Side-chain preferences of a minibinder against a Pseudonocardia anti-sigma regulatory factor

The target was an anti-sigma regulatory factor (Ser/Thr protein kinase) from Pseudonocardia.

Target sequence: MVEPLRIVLPCEASSAATSRREMRAWLLELCGPDQLCDTCDDLVFAVSEAVTNSIDHAYLTRPTGPVSLRCAVEESPDAASGLAVVVQVGDEGAWRTPPEDPGDRGRGLMMMRASVDAMDVQVHVSGTTVVLRTDLRCPSLVPSGA

Starting binder sequence: NREAILSNYRAYQALESLILSKAEKTGRFAEARKALKSLQKLMGEKPDPKDLKTPEEFFAYYAKESPELAKVLQ

In silico complex, binder last:
Amino acid sequence: MVEPLRIVLPCEASSAATSRREMRAWLLELCGPDQLCDTCDDLVFAVSEAVTNSIDHAYLTRPTGPVSLRCAVEESPDAASGLAVVVQVGDEGAWRTPPEDPGDRGRGLMMMRASVDAMDVQVHVSGTTVVLRTDLRCPSLVPSGA
Amino acid sequence: NREAILSNYRAYQALESLILSKAEKTGRFAEARKALKSLQKLMGEKPDPKDLKTPEEFFAYYAKESPELAKVLQ
Repeated sequence: MVEPLRIVLPCEASSAATSRREMRAWLLELCGPDQLCDTCDDLVFAVSEAVTNSIDHAYLTRPTGPVSLRCAVEESPDAASGLAVVVQVGDEGAWRTPPEDPGDRGRGLMMMRASVDAMDVQVHVSGTTVVLRTDLRCPSLVPSGA
Repeated sequence: NREAILSNYRAYQALESLILSKAEKTGRFAEARKALKSLQKLMGEKPDPKDLKTPEEFFAYYAKESPELAKVLQ
């Protein structure tokens, strides 16, 4: 079992690119050494969007707080692989969108939701956590003759 | 370098907003996702295009190297 990924990203414009590189490297250990399957590639995209939203919120309202990225493999009995990845993207900012262009943020959330099997946004007093879940469909993980 | 990184971030936001607005009208979210992934890859390979300032410059720079982006921005 691949160990969970846990990183803390600074609230900086470059952190979305960092999250993509770290997520890709972590997922390649599961999915295959050369390329991610489409499902995993879509997960990297969704994580990048979630990190971008956290940076955008903190950058515009106040330049504080790290962005945390936690990835873990879970059992998923209904998936062909028997496995899912759960990602949590957390920040310490309030998930209050300034009403400059609320349609843009709704479209970003729509794209994240379309890229994973499940998405949940958890708003807390101390910050916001986006939870993304996707069943693994990598060819390397589907048991032969299961 | 920090100024270039911030410029790329703002360029991504501007292009993402345009691409997603078009996708919302057409329903073609899969094409929009491909364009955004292509853009993200280009920004990861060339994270610091230091002299770009206007939306037109960003569109011209990235669309030149991304057929997916060029297509959805037409």

All structures and binding effects described here were computed predictions, and none was measured.

The first design combined S21E and A32R, which in the prediction seemed to hurt binding. On the binder, Ser21 in helix 1 had only grazed target Arg107, and Ala32 in helix 2 had only grazed target Met111. The variant could not be placed reliably on the target. Larger, charged side chains may have fitted poorly here, but neither mutation could be blamed alone. The starting sequence remained the working design.

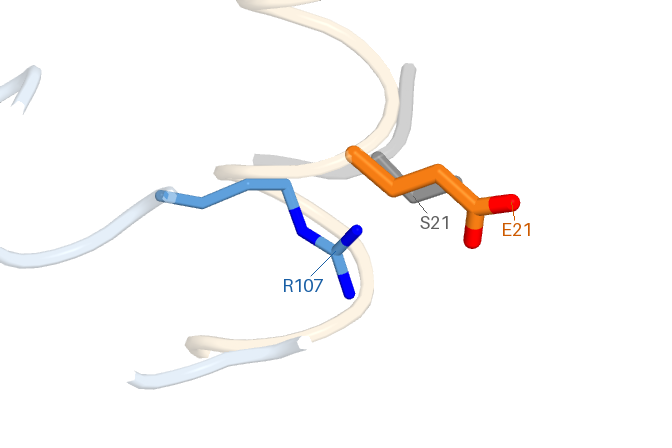
Binder mutation S21E beside target Arg107, with the old side chain in gray, the new one in orange and the target residue in blue. The close-ups each come from a single predicted structure, whose polar contacts are dashed; the description keeps to bonds found in a majority of the models.

The G44D variant's predicted affinity for the target increased greatly. Gly44, in binder helix 2, had made no lasting contact, whereas Asp44 lay against target Arg20 and formed salt bridges with Arg20 and Arg24. Giving these neighbouring positive charges a carboxylate partner probably explained the gain. Elsewhere, binder Lys41 replaced Lys37 in pairing with target Asp41, binder Leu6 left target Tyr59, and binder Tyr9 lost its hydrogen bond to the backbone of target Asp56. G44D was carried forward.

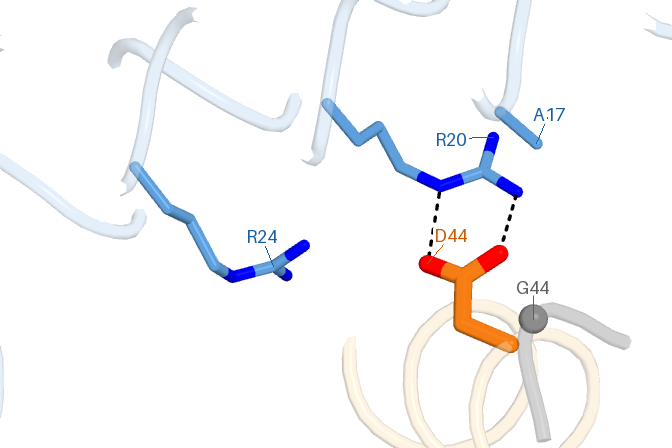
G44D with target Ala17, Arg20 and Arg24.

The next design, L36I, was a predicted regression from the working design. Either side chain at this helix 2 position rested on target Phe45, but binder Gln40 lost its contact with that ring, while binder Lys37 regained its salt bridge to target Asp41. Isoleucine branches closer to the backbone than leucine, and that shape may have disturbed the packing around the ring.

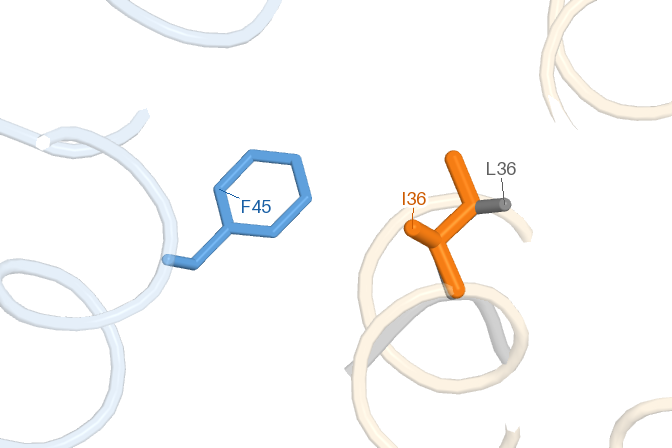
L36I with target Phe45.

Adding L36N and Q40E to the binder was expected to make binding much weaker. Binder Leu36 and Gln40 had covered target Phe45, with Gln40 also touching target Arg20 and hydrogen bonding to Ser48 and Glu49. No dependable bound structure emerged for the variant. A polar amide against the aromatic ring and a negative charge near Glu49 were each plausible causes, and the pair was discarded.

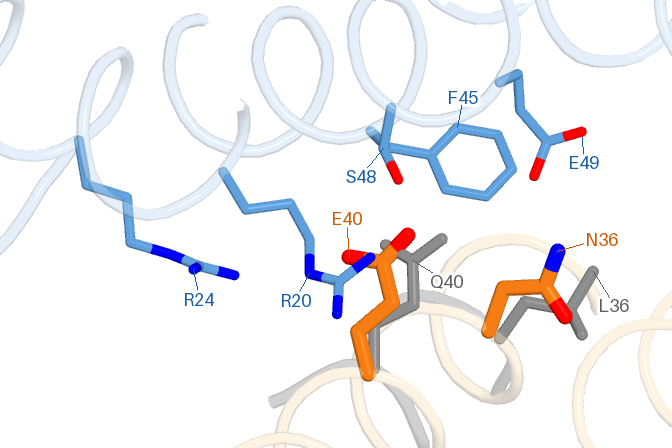
L36N and Q40E with target Arg20, Arg24, Phe45, Ser48 and Glu49.

The modelled interface after D44Q was far less stable. Binder Gln44 offered only a hydrogen bond to target Arg20 in place of the salt bridges to Arg20 and Arg24, and binder Lys41 lost its pairing with target Asp41. Packing also shifted, with binder Leu6 and Tyr9 reaching target Tyr59. A neutral amide apparently could not stand in for the carboxylate, and Asp44 was retained.

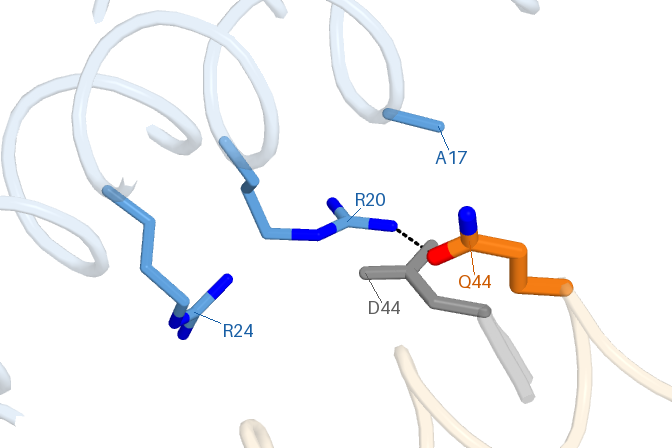
D44Q with target Ala17, Arg20 and Arg24.

In helix 1, E16D lowered predicted binding. Binder Glu16 had sat close to the like charge of target Glu49, and the shorter Asp16 did not escape it. Binder Tyr9 lost its packing against target Thr52, although binder Arg33 gained a hydrogen bond to the backbone of target Ala114. Shortening the acid thus seemed to cost packing without relieving the repulsion.

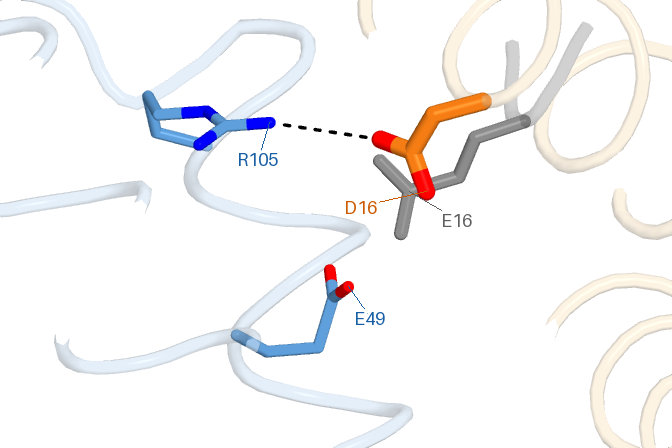
E16D with target Glu49 and Arg105.

When modelled, Q40V seemed to help binding. Val40, in binder helix 2, still lay against target Arg20 and Phe45 but gave up the glutamine's hydrogen bonds to target Ser48 and Glu49. Those bonds may have been worth little, because polar groups must shed water to form them, whereas a compact hydrophobic side chain suits an aromatic neighbour. Q40V joined G44D in the working design.

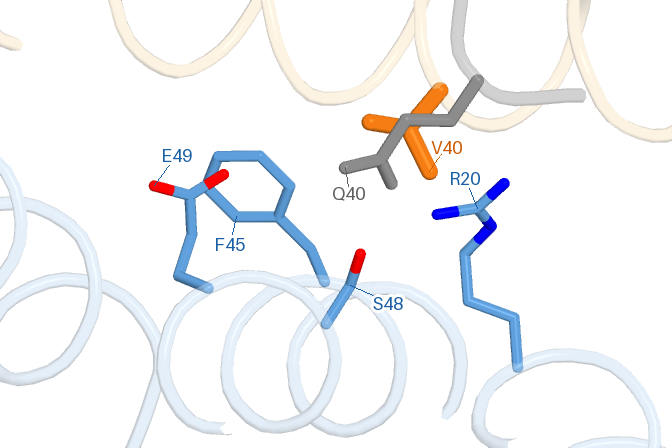
Q40V with target Arg20, Phe45, Ser48 and Glu49.

The R33E variant's computed affinity decreased. From binder helix 2, Arg33 had formed a salt bridge with target Asp42, hydrogen bonded to Ser115 and lain along Phe45, Met111 and Ala114. Glu33 kept only the Met111 contact. The site appeared to use both the positive charge and the long reach of arginine, which stayed in place.

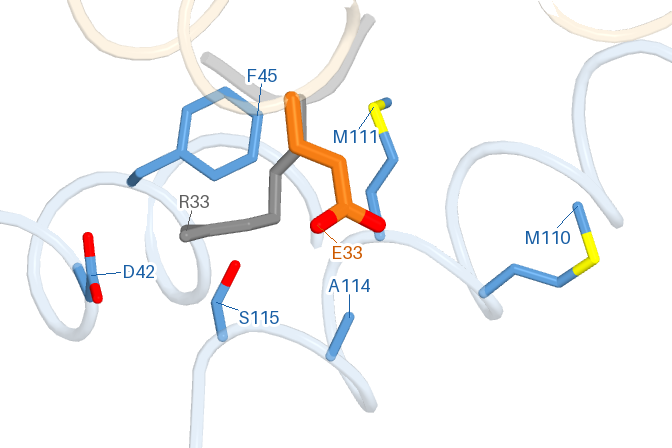
R33E with target Asp42, Phe45, Met110, Met111, Ala114 and Ser115.

The design pairing L6M with D44E was a large predicted step back from the working design. Binder Met6, like the leucine before it in helix 1, scarcely met target Ala13. Binder Glu44 kept the salt bridges to target Arg20 and Arg24 but no longer packed against Arg20. Binder Arg33 also lost target Ala114 and Ser115, and binder Lys37 lost its salt bridge to target Asp38. The longer acid may have shifted helix 2, although its effect was not separated from that of L6M.

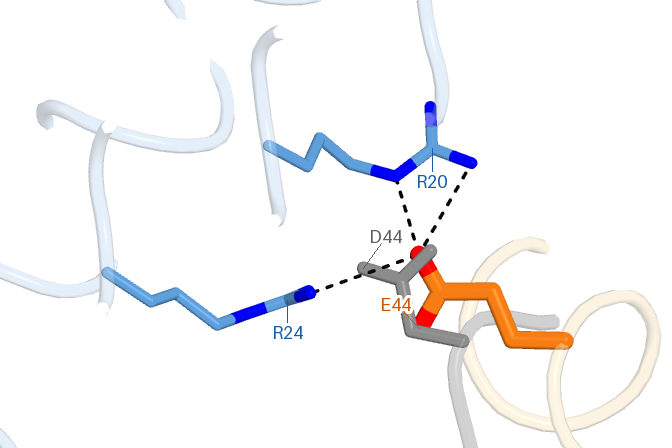
D44E with target Arg20 and Arg24.

Introducing I5Y and Q13D into helix 1 was expected to weaken binding. Binder Ile5 had contacted target Ala13 and Ser14, whereas Tyr5 reached only Ser14. Binder Gln13 had hydrogen bonded to target Asp56, and Asp13 instead set a negative charge beside it. Binder Arg33 also slipped off target Phe45. Repulsion, poorer packing or both could have been responsible, and neither mutation was kept.

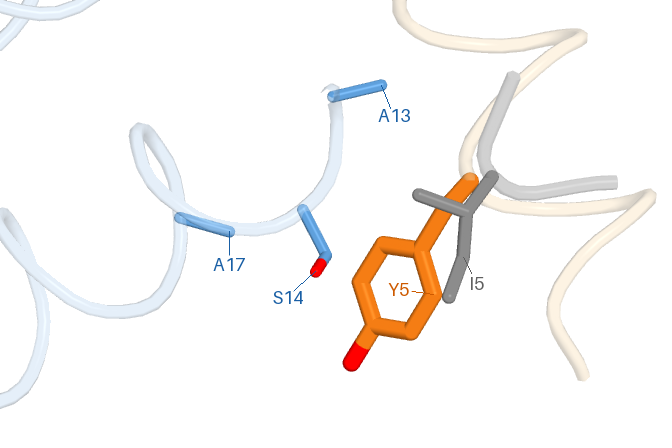
I5Y with target Ala13, Ser14 and Ala17.

After Y9I, the interface was predicted to be less stable. Tyr9, in binder helix 1, had spanned target Ala13, Thr52 and Ile55, and the smaller Ile9 missed Thr52. Binder Gln13 moved onto that threonine and lost its hydrogen bond to target Asp56. Binder Ile5 and Arg33 also shed contacts, and Lys41 approached the like charge of target Arg24. The broad aromatic ring probably helped to seat the helix.

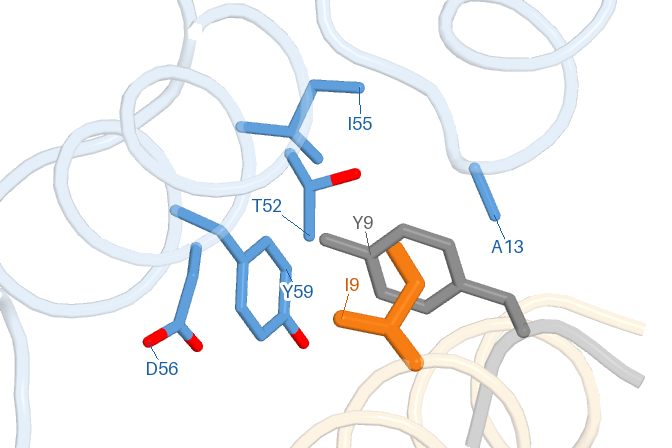
Y9I with target Ala13, Thr52, Ile55, Asp56 and Tyr59.

Together, R2Y and Q13Y lowered computed binding sharply. Binder position 2, near the start of helix 1, had no persistent target contact with either side chain. Binder Tyr13 leaned on target Asp56 without the hydrogen bond that Gln13 had made. A ring is generally a poorer partner for a carboxylate than an amide is, which made Q13Y the likelier cause, but an indirect effect of R2Y could not be excluded.

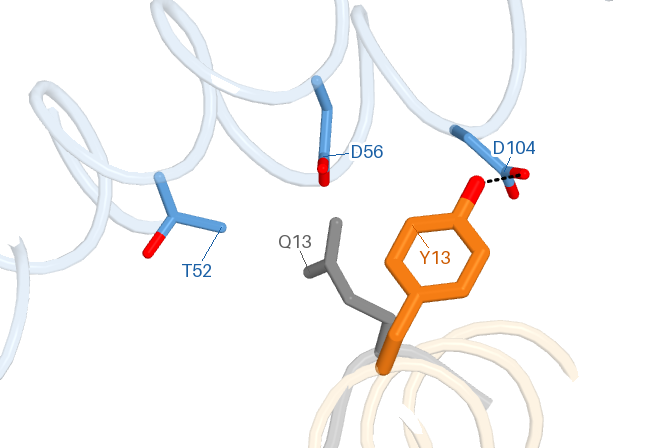
Q13Y with target Thr52, Asp56 and Asp104.

In the prediction, D48A combined with Y61F seemed to help binding. Neither binder position, 48 in a loop or 61 in helix 3, engaged the target consistently before or after mutation. Binder Tyr9 gained packing against target Ala16, while binder Ile5 lost target Ala13. These contacts did not explain the gain, nor could it be assigned to either mutation. Both entered the working design.

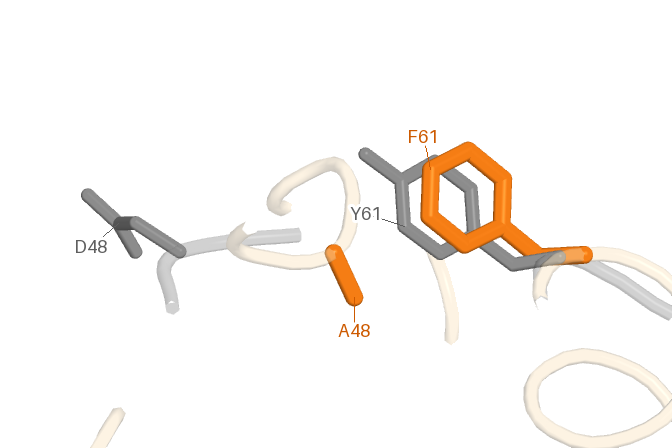
D48A and Y61F, with the old binder laid onto the new pose and no target residue close enough to draw.

The D44M variant's predicted affinity fell steeply. Methionine could not form the salt bridges that binder Asp44 had made with target Arg20 and Arg24. The variant's position on the target was too uncertain for new contacts to be read, but the result suggested that hydrophobic bulk was no substitute for charge beside these arginines.

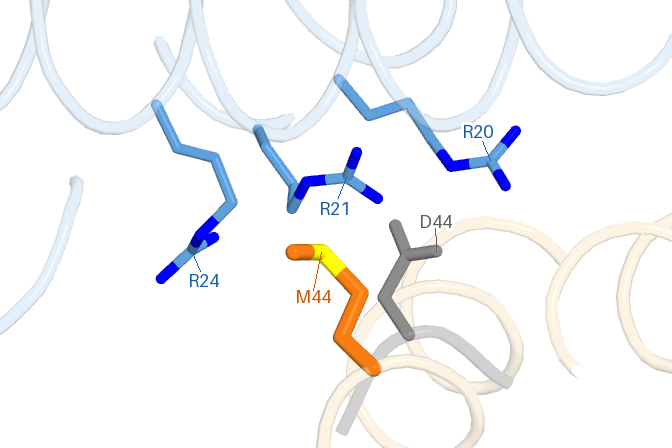
D44M with target Arg20, Arg21 and Arg24.

The reversion D44G was a large computed regression from the working design. It removed the binder side chain that had engaged target Arg20 and Arg24, and no reliable complex was obtained, even though the starting binder had docked with glycine here. The mutations adopted since then had evidently not made the aspartate dispensable.

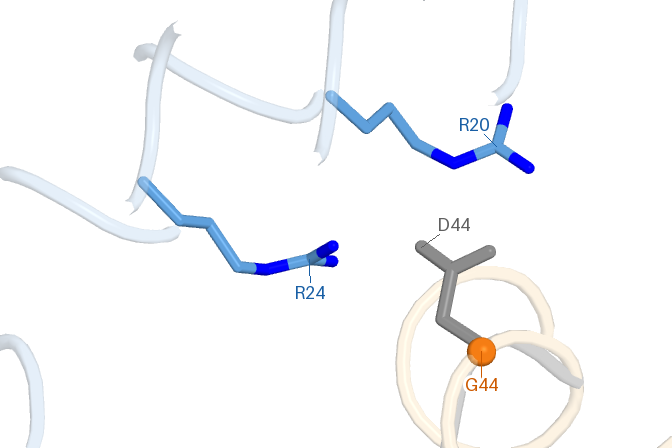
D44G, laid onto the earlier design's pose, with target Arg20 and Arg24.

Adding L36F was expected to make binding much weaker. Binder Leu36 had nestled against target Phe45 and Met111, and Phe36 kept those contacts while also reaching target Glu49. Binder Tyr9 lost target Ala16, and binder Ile5 regained target Ala13. The contacts alone did not account for so large a loss, although a rigid ring may have fitted less well than leucine. The mutation was discarded.

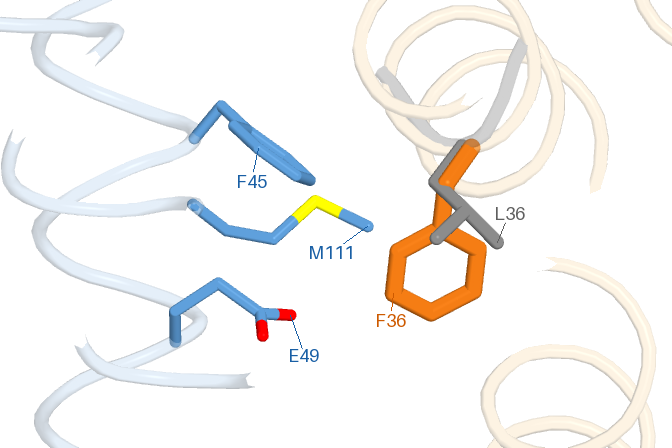
L36F with target Phe45, Glu49 and Met111.

The best design overall carried Q40V, G44D, D48A and Y61F. Its interface was modelled with confidence, and it was predicted to bind far better than the starting binder.

Final binder sequence: NREAILSNYRAYQALESLILSKAEKTGRFAEARKALKSLVKLMDEKPAPKDLKTPEEFFAFYAKESPELAKVLQ

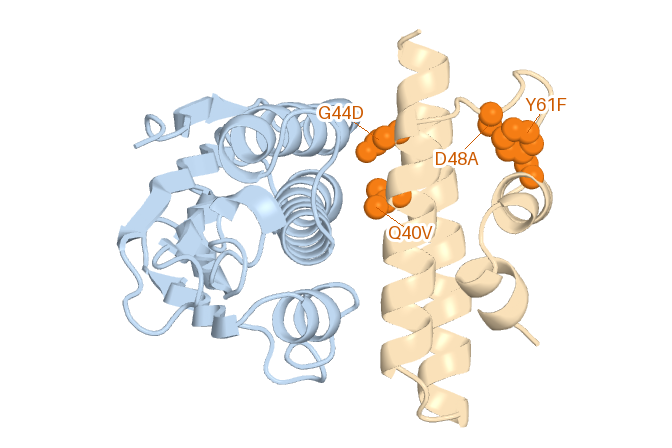
The whole final complex, with the target in pale blue, the binder in pale orange and the side chains that differ from the start as orange spheres.

Taken together, the predictions favoured a binder whose helix 2 covered target Phe45 and Met111 with hydrophobic side chains and flanked them with complementary charges. The clearest preference was for aspartate at binder position 44, facing target Arg20 and Arg24. Glycine, glutamine and methionine all fared far worse, as did glutamate when accompanied by L6M. Binder position 36 favoured leucine over isoleucine or phenylalanine, position 40 valine over glutamine, and position 33 arginine over glutamate. Binder Lys37 and Lys41, which were never varied, met the acidic patch of target Asp38, Asp41 and Asp42.

On helix 1, the predictions favoured tyrosine at position 9, across target Ala13, Ala16, Thr52 and Ile55, and glutamate over aspartate at position 16. Glutamine at position 13 appeared to suit target Asp56, although that evidence came only from paired mutations. The changes to avoid were those that removed the charge at binder position 44, altered the shape of Leu36, replaced the ring of Tyr9, or brought new acidic side chains up against the target's own carboxylates.